Substitutions in a minibinder against a Bacillota DNA-deoxyinosine glycosylase

Target sequence: MNAQENAPVRCEHTLPPIYDENSKVLILGSFPSPRSRKEGMYYAHPQNRFWKALAAALGEKEPVSAQQRREFALKKGIALYDVAESCDIKGAADSTLKNVRPADLSVFKACKIRKVFVTGKTAAKLYKKFFGEGAVTLPSPSPANCAVPLQKLVESYREIAEYLDV

Starting binder: MKIEDYLQFIAPESQKELKEEFENMSDEEFEELAKKYEVVIKNATPENKKEIMGIVAVFLQVLEKRSQ

Structure prediction before any mutation:
């Protein structure tokens, strides 16, 4: 009886994918953070290092506003989405995504995606489970991964550039 | 500066969201992270010290709460 009182809450992915016909690289996280859902932009937490690392890896100025980030991604040929379309989350105390429904990645068939990247171990495990092999795992840009120096994060993210038009 | 003083470098709303991330970790992930943060505390450099130590300070609040 008591286990049922702590049932997870079903959460839905509320962000549209970012892409256009010129997208060449797809980058997937696991599921958007609360801040990302609130602000309507991927990797929106102020301490998340995704945009800083990506911009540095591409030799570009870091985009700050949501509009700048969308324009940056599209201009560079980068599509953004997540592996999970919905999942169960048990309050703030639970550790893992449960009962995951995979995202519909068929929307990216309109693009000529050359490579898929996943950010962090959770996204990597979920991608392999639902979509198979072929994604490259990047270190997580989450604030929790701050023990990884920014320079190492940037070095890992430089692989993205290898699949963009040079 | 004591570790808890570094909380001032992370905005309150951002602290709340970061707490949720830590609280959603498995026990195994949390323990592994604690070990990494012990190294980070010892090796902190001036360049990003305030922000990194602020993140660690939030982590330690969650650690303390879990032990109660």
């Amino acid at each position: 009886m008591n286990a049922q009182e702590n049932a997870p809450v079903r959460c839905e992915h509320t962000l549209p994918p970012i892409y256009d016909e010129n997208s060449k690289v797809l980058i997937l996280g696991s599921f958007p953070s609360p801040r990302s859902r609130k602000e309507g932009m991927y990797y929106a937490h102020p301490q998340n290092r995704f945009w800083k690392a990506l911009a540095a890896a591409l030799g570009e100025k870091e985009p700050v506003s949501a509009q700048q980030r969308r324009e940056f991604a599209l201009k560079k040929g980068i599509a953004l989405y997540d592996v999970a379309e919905s999942c169960d989350i048990k309050g703030a105390a639970d550790s893992t995504l449960k009962n995951v429904r995979p995202a519909d990645l068929s929307v990216f068939k309109a693009c000529k995606i050359r490579k898929v990247f996943v950010t962090g171990k959770t996204a990597a495990k979920l991608y392999k489970k639902f979509f198979g092999e072929g994604a490259v795992t990047l270190p997580s840009p989450s604030p929790a991964n701050c023990a990884v120096p920014l320079q190492k994060l940037v070095e890992s993210y430089r692989e993205i550039a290898e699949y963009l038009d040079v | 500066m004591k570790i808890e003083d570094y909380l001032q470098f992370i905005a309150p709303e951002s602290q709340k969201e970061l707490k949720e991330e830590f609280e959603n970790m498995s026990d195994e992930e949390f323990e592994e992270l604690a070990k990494k943060y012990e190294v980070v505390i010892k090796n902190a450099t001036p360049e990003n010290k305030k922000e990194i130590m602020g993140i660690v300070a939030v982590f330690l609040q969650v650690l303390e709460k879990r032990s109660q």

The target was DNA-deoxyinosine glycosylase from a Bacillota bacterium, possibly a single domain of it, and the binder was a 68-residue helical miniprotein. All structures and binding effects here are model predictions, and experiments might show otherwise.

The site was a mix of helices and loops, with three main parts. Target R35, H45 and Q47 formed a polar patch, met mostly by the binder's second helix. The target loop from S142 to A147 offered small, largely nonpolar side chains to the binder's second, third and fourth helices. Target A92 to T96 lay against the end of the second helix. Each mutant was made from the running best, initially the starting binder, and compared with it.

Mutant 1. With L18H and E23W, the binder was predicted to bind much more weakly. Binder L18 had packed against target P143, and E23 against target A92. The mutant could not be placed reliably on the target, so its contacts were unknown. A polar histidine may suit the proline ring less well than leucine, or tryptophan may have been too bulky, but the two effects could not be separated.

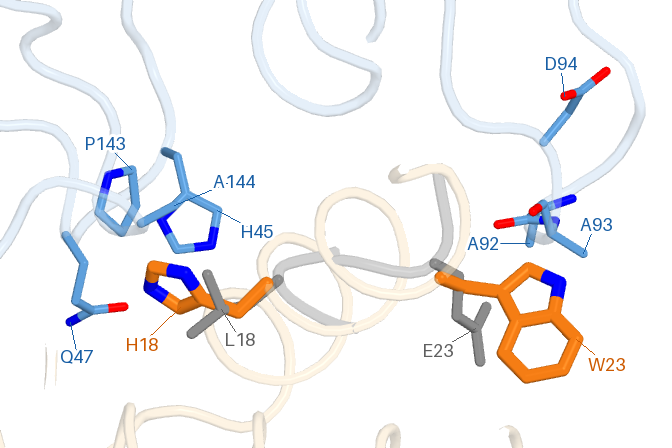
L18H and E23W overlaid on the earlier design's pose near target P143 and A92, with old side chains gray, new ones orange and target residues blue. Only one of the repeated predictions is pictured each time, with dashes for its possible hydrogen bonds; only those that persist from model to model count as bonds in the text.

Mutant 2. E21F with I55P was predicted to bind more weakly. Binder E21 had hydrogen-bonded to target S142, while I55 had rested against target Q47, P143 and C146. No dependable binding mode emerged. Phenylalanine cannot keep that hydrogen bond, and proline can strain a helix, but this pair alone did not show which mattered.

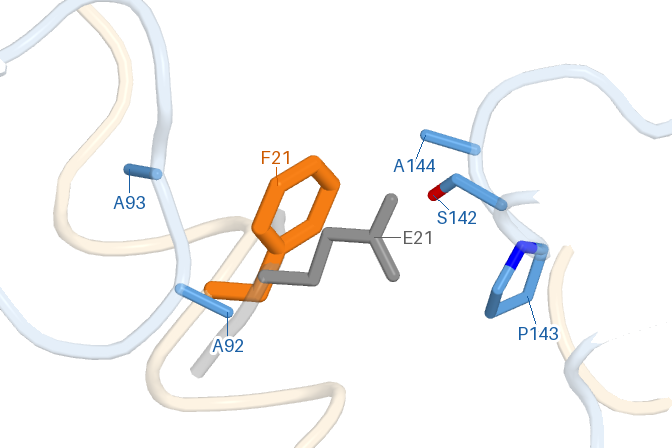
E21F beside target S142, P143 and A144.

Mutant 3. Much weaker binding was predicted for E13R with E29V. Binder E13 had formed a salt bridge with target K38, whereas E29 only grazed target S95 and T122. Arginine would put a positive charge near that lysine, a plausible source of the loss. However, the mutant's position was uncertain, and the valine may have contributed.

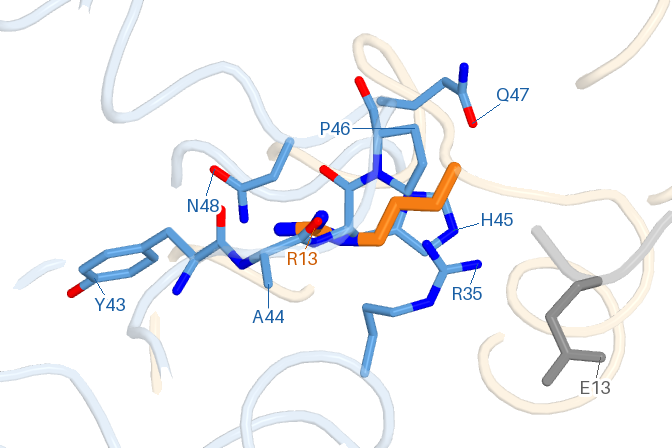
E13R overlaid on the earlier design's pose, near target R35, H45 and Q47.

Mutant 4. E17K, on its own, was predicted to bind much more weakly. Binder E17 had packed against target R35 and H45 and formed a salt bridge with R35. Although the new contacts could not be established, the likely explanation was that lysine replaced attraction to the arginine with repulsion.

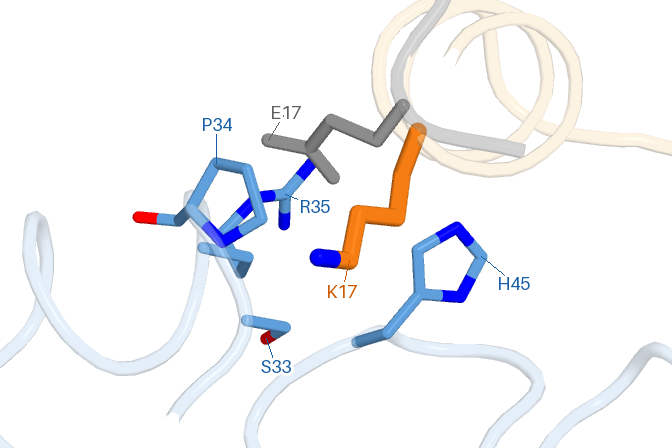
E17K overlaid on the earlier design's pose, beside target P34, R35 and H45.

Mutant 5. The pair N24K and E29N was predicted to weaken binding. Binder N24 had lain against target D94 and S95, with its backbone hydrogen-bonded to the backbone of target D94, S95 and T96. Lysine retains those backbone groups, but its longer side chain may have disturbed the close approach. With no trustworthy arrangement of the complex, and the peripheral binder E29 also changed, the cause remained open.

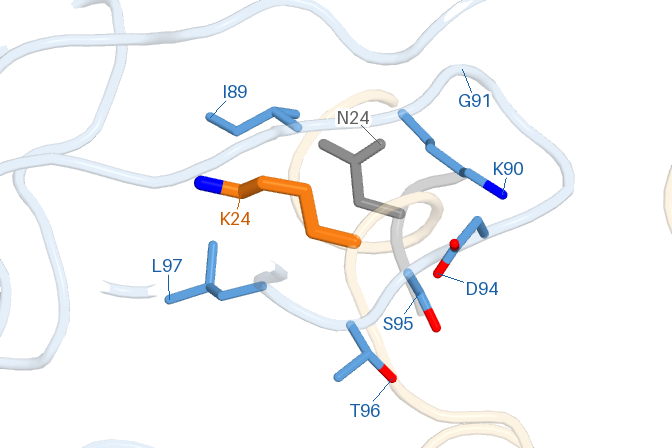
N24K beside target D94, S95 and T96.

Mutant 6. S14Q and L18Y together were predicted to bind more weakly. Binder S14 had hydrogen-bonded to target R35 and, through its backbone, to target H45, while L18 had covered target P143. Both replacements were larger and may have crowded their sites, though the modelled complex was too uncertain to confirm this.

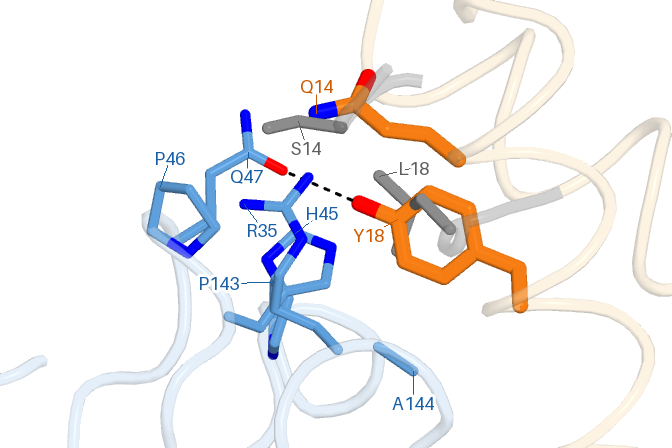
S14Q and L18Y with target R35, H45 and P143.

Mutant 7. The single substitution V40D was predicted to bind much more weakly. Binder V40, in the third helix, had packed against target A147. The mutant's contacts were unresolved, but an alanine methyl group offers nothing to repay the cost of stripping water from a carboxylate. This position probably needed a nonpolar side chain.

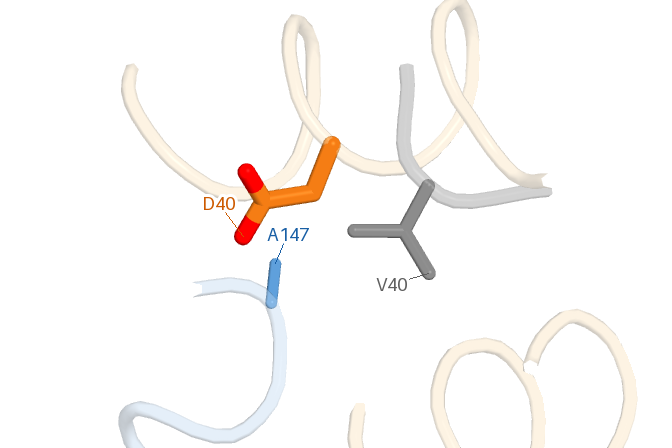
V40D next to target A147.

Mutant 8. Combining L33E with E51S gave a binder predicted to bind much more weakly, with no well-defined placement. Binder L33 had contacted target A144, and E51 had packed against and hydrogen-bonded to target Q47. Glutamate introduced charge at a nonpolar contact and might also have unsettled the binder's fold. Serine was probably too short to reach Q47, though neither substitution was tested alone.

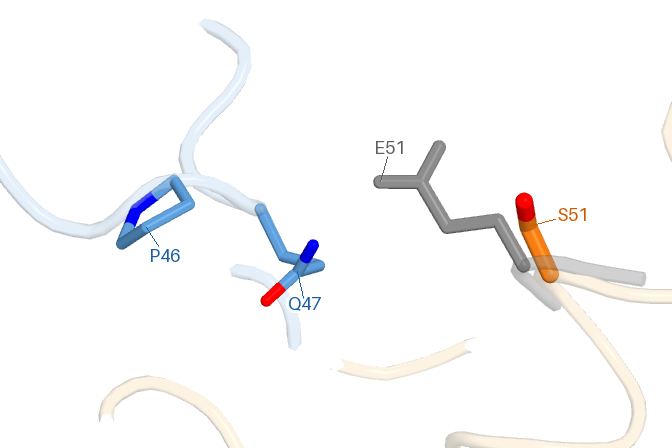
E51S overlaid on the earlier design's pose, near target P46 and Q47.

Mutant 9. E17K with F22P was predicted to bind much more weakly, and its orientation on the target was unclear. Binder E17 again lost the charge that paired with target R35. Proline removed the F22 ring that had lain on target A144 and could have distorted the second helix. Since E17K alone had caused a large predicted loss, little could be concluded about F22P.

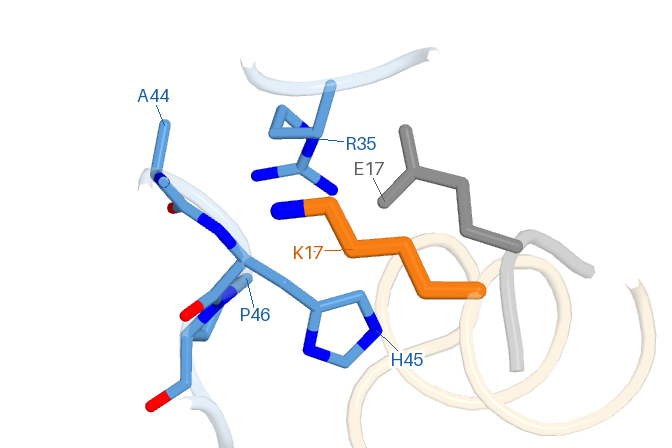
E17K overlaid on the earlier design's pose, with target R35, H45 and P46.

Mutant 10. For E17Q with M25F, the prediction was weaker binding. Glutamine kept roughly the shape of binder E17 but could not form its salt bridge with target R35. Binder M25 had only brushed target D94, S95 and A144. A milder loss than with E17K was consistent with removing a charge instead of reversing it, although the new contacts were unknown and M25F confounded the comparison.

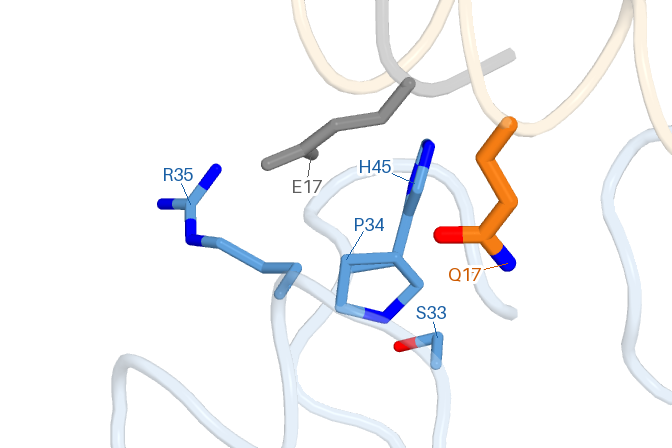
E17Q beside target P34, R35 and H45.

Mutant 11. The binder carrying F22E and E51V was predicted to bind much more weakly. Glutamate replaced the aromatic ring of binder F22 against target A144, and valine removed the group with which binder E51 had hydrogen-bonded to target Q47. No credible complex was available to distinguish these effects. As in mutants 7 and 8, a large predicted loss accompanied an acid placed opposite a target alanine.

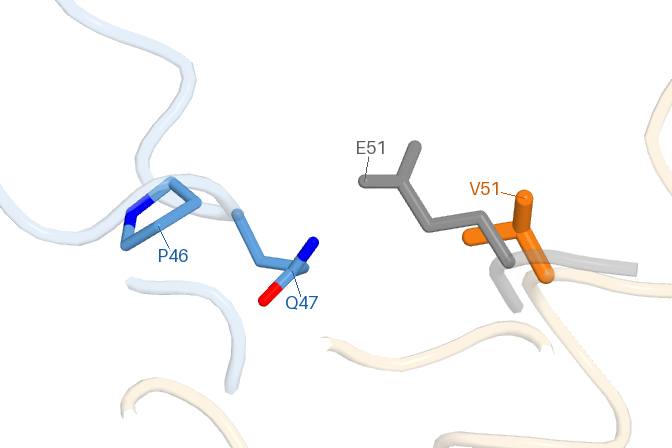
E51V overlaid on the earlier design's pose, with target P46 and Q47.

Mutant 12. Y37W with V40A was predicted to bind more weakly. Binder Y37 had hydrogen-bonded to the backbone of target A144 and packed against target C146. Tryptophan lacks its hydroxyl, and alanine at binder position 40 would offer target A147 less surface than valine. Either could have loosened the fit to this loop, but the new geometry was uncertain.

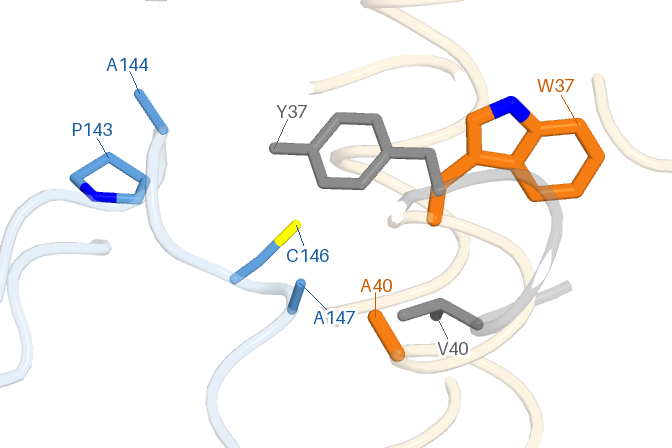
Y37W and V40A facing target A144, C146 and A147.

Mutant 13. S14D with E20D was predicted to bind more tightly and became the running best. Binder D14 formed a salt bridge with target R35 where serine had made a hydrogen bond, kept the backbone bond to target H45, and packed against target H45 and P46. Binder E20 had only skimmed target P34, whereas D20 packed on target A92 and hydrogen-bonded to its backbone. Elsewhere, binder E17 gave up its R35 salt bridge and gained contact with target P34 and A92. Binder E21 reached target A144, and E51 lost hold of target Q47. A short acid at position 14 appeared to suit R35, though both substitutions added contacts and neither could take sole credit.

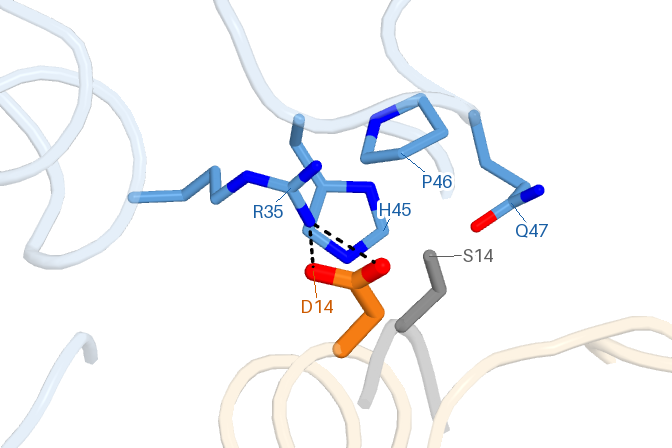
S14D with target R35, H45 and P46.

Mutant 14. Tighter binding was predicted for S26P with L63K, and both were carried forward. Binder S26 had by then lost its initial backbone bond to target S95, and P26 made only marginal contact there. Binder position 63 had no stable target contact before or after. Binder E51 returned to target Q47, while E21 left target A144. These shifts did little to explain the gain. Proline may have stiffened the loop, or lysine may have suited an exposed helical position.

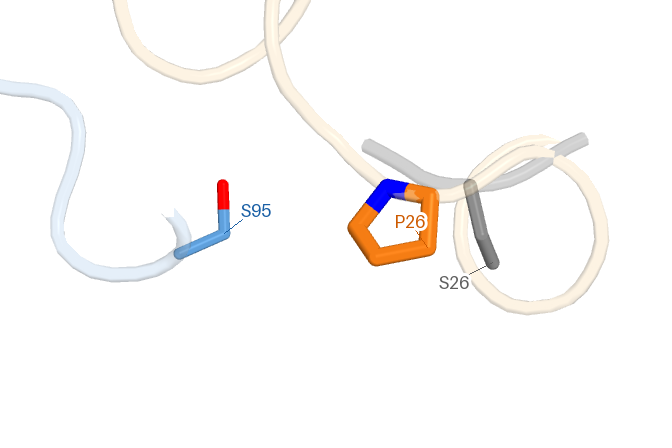
S26P near target S95.

Mutant 15. I55P alone was predicted to bind about as tightly as the running best and was not kept. Binder P55 retained isoleucine's contacts with target P143 and C146 but not Q47. Binder E51 also lost Q47, while L18 gained target A144. Proline evidently supplied enough nonpolar surface here. This pointed toward E21F as the problem in mutant 2, although the background had since changed.

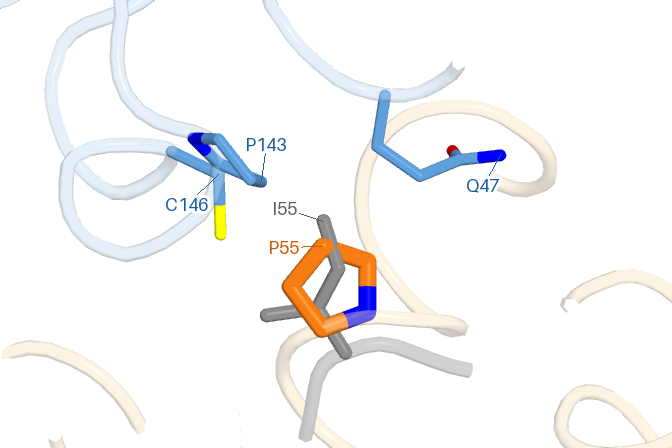
I55P with target Q47, P143 and C146.

Mutant 16. A44V was predicted to bind more tightly, making this mutant the running best. Neither alanine nor valine at this binder loop position made lasting contact with the target, and no contacts changed elsewhere. The interface therefore offered no explanation. Better packing within the binder was one possibility.

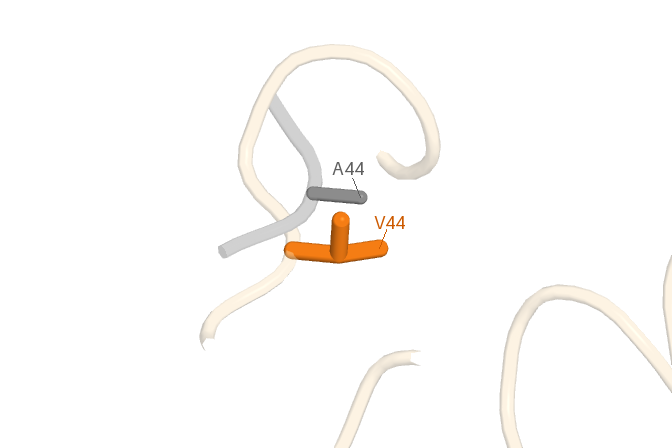
A44V, with no target residue close enough to be drawn.

Mutant 17. G54A and V58I together were predicted to bind more tightly, and both were retained. Neither position in the binder's fourth helix engaged the target steadily, before or after. Binder L18 gained contact with target A144, while E17 stopped packing on target R35 and I55 on target Q47. Alanine favors helices more than glycine does, and isoleucine adds a little nonpolar volume, so the benefit may have come through the binder's own structure.

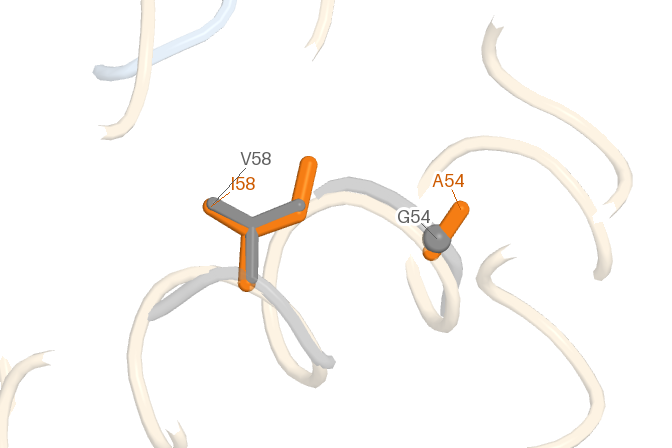
G54A and V58I, with no target residue near enough to be shown.

Mutant 17 was the best design overall and was predicted to bind much more tightly than the starting binder, with a confidently modelled interface. It carried S14D, E20D, S26P, A44V, G54A, V58I and L63K.

Final binder: MKIEDYLQFIAPEDQKELKDEFENMPDEEFEELAKKYEVVIKNVTPENKKEIMAIVAIFLQVKEKRSQ

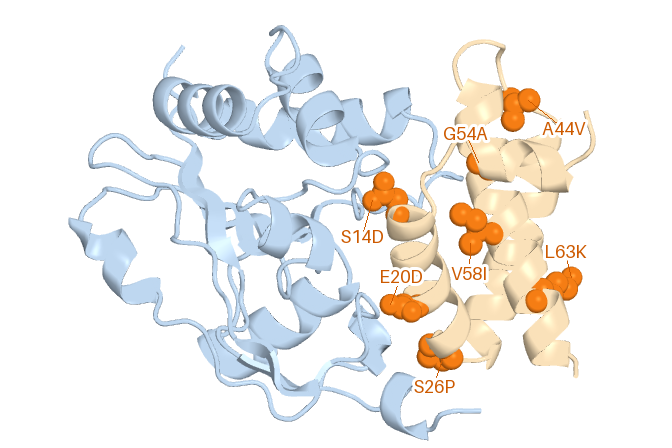
The whole final complex, with the target pale blue, the binder pale orange and the side chains that differ from the start as orange spheres.

At the target's polar patch, the predictions favored acidic side chains at binder positions 14 and 17. In the final model, binder D14 paired with target R35, while E17 hydrogen-bonded to the R35 backbone and packed against target P34, H45 and A92. Binder I10 and E51 lay against target Q47, although the E51 contact came and went and seemed less critical.

Along the target's S142 to A147 loop, the predictions favored nonpolar packing with two hydrogen bonds. Binder L18 covered target P143 and A144, F22 met A144, V40 met A147, and I55 met P143 and C146, where proline also served. Binder E21 bonded to target S142, and the binder's Y37 to the A144 backbone. On the remaining side, binder N24 packed against target A93 and T96 and made a backbone bond to S95. Modest nonpolar additions away from the target were also favored, at binder position 44 and at 54 and 58 together.

The clearest things to avoid, according to the predictions, were a positive charge at binder position 17 and an acid at position 40. Evidence from paired substitutions, which was less certain, also argued against arginine at binder position 13, acids at 22 or 33, and bulkier replacements at 18, 21 or 37.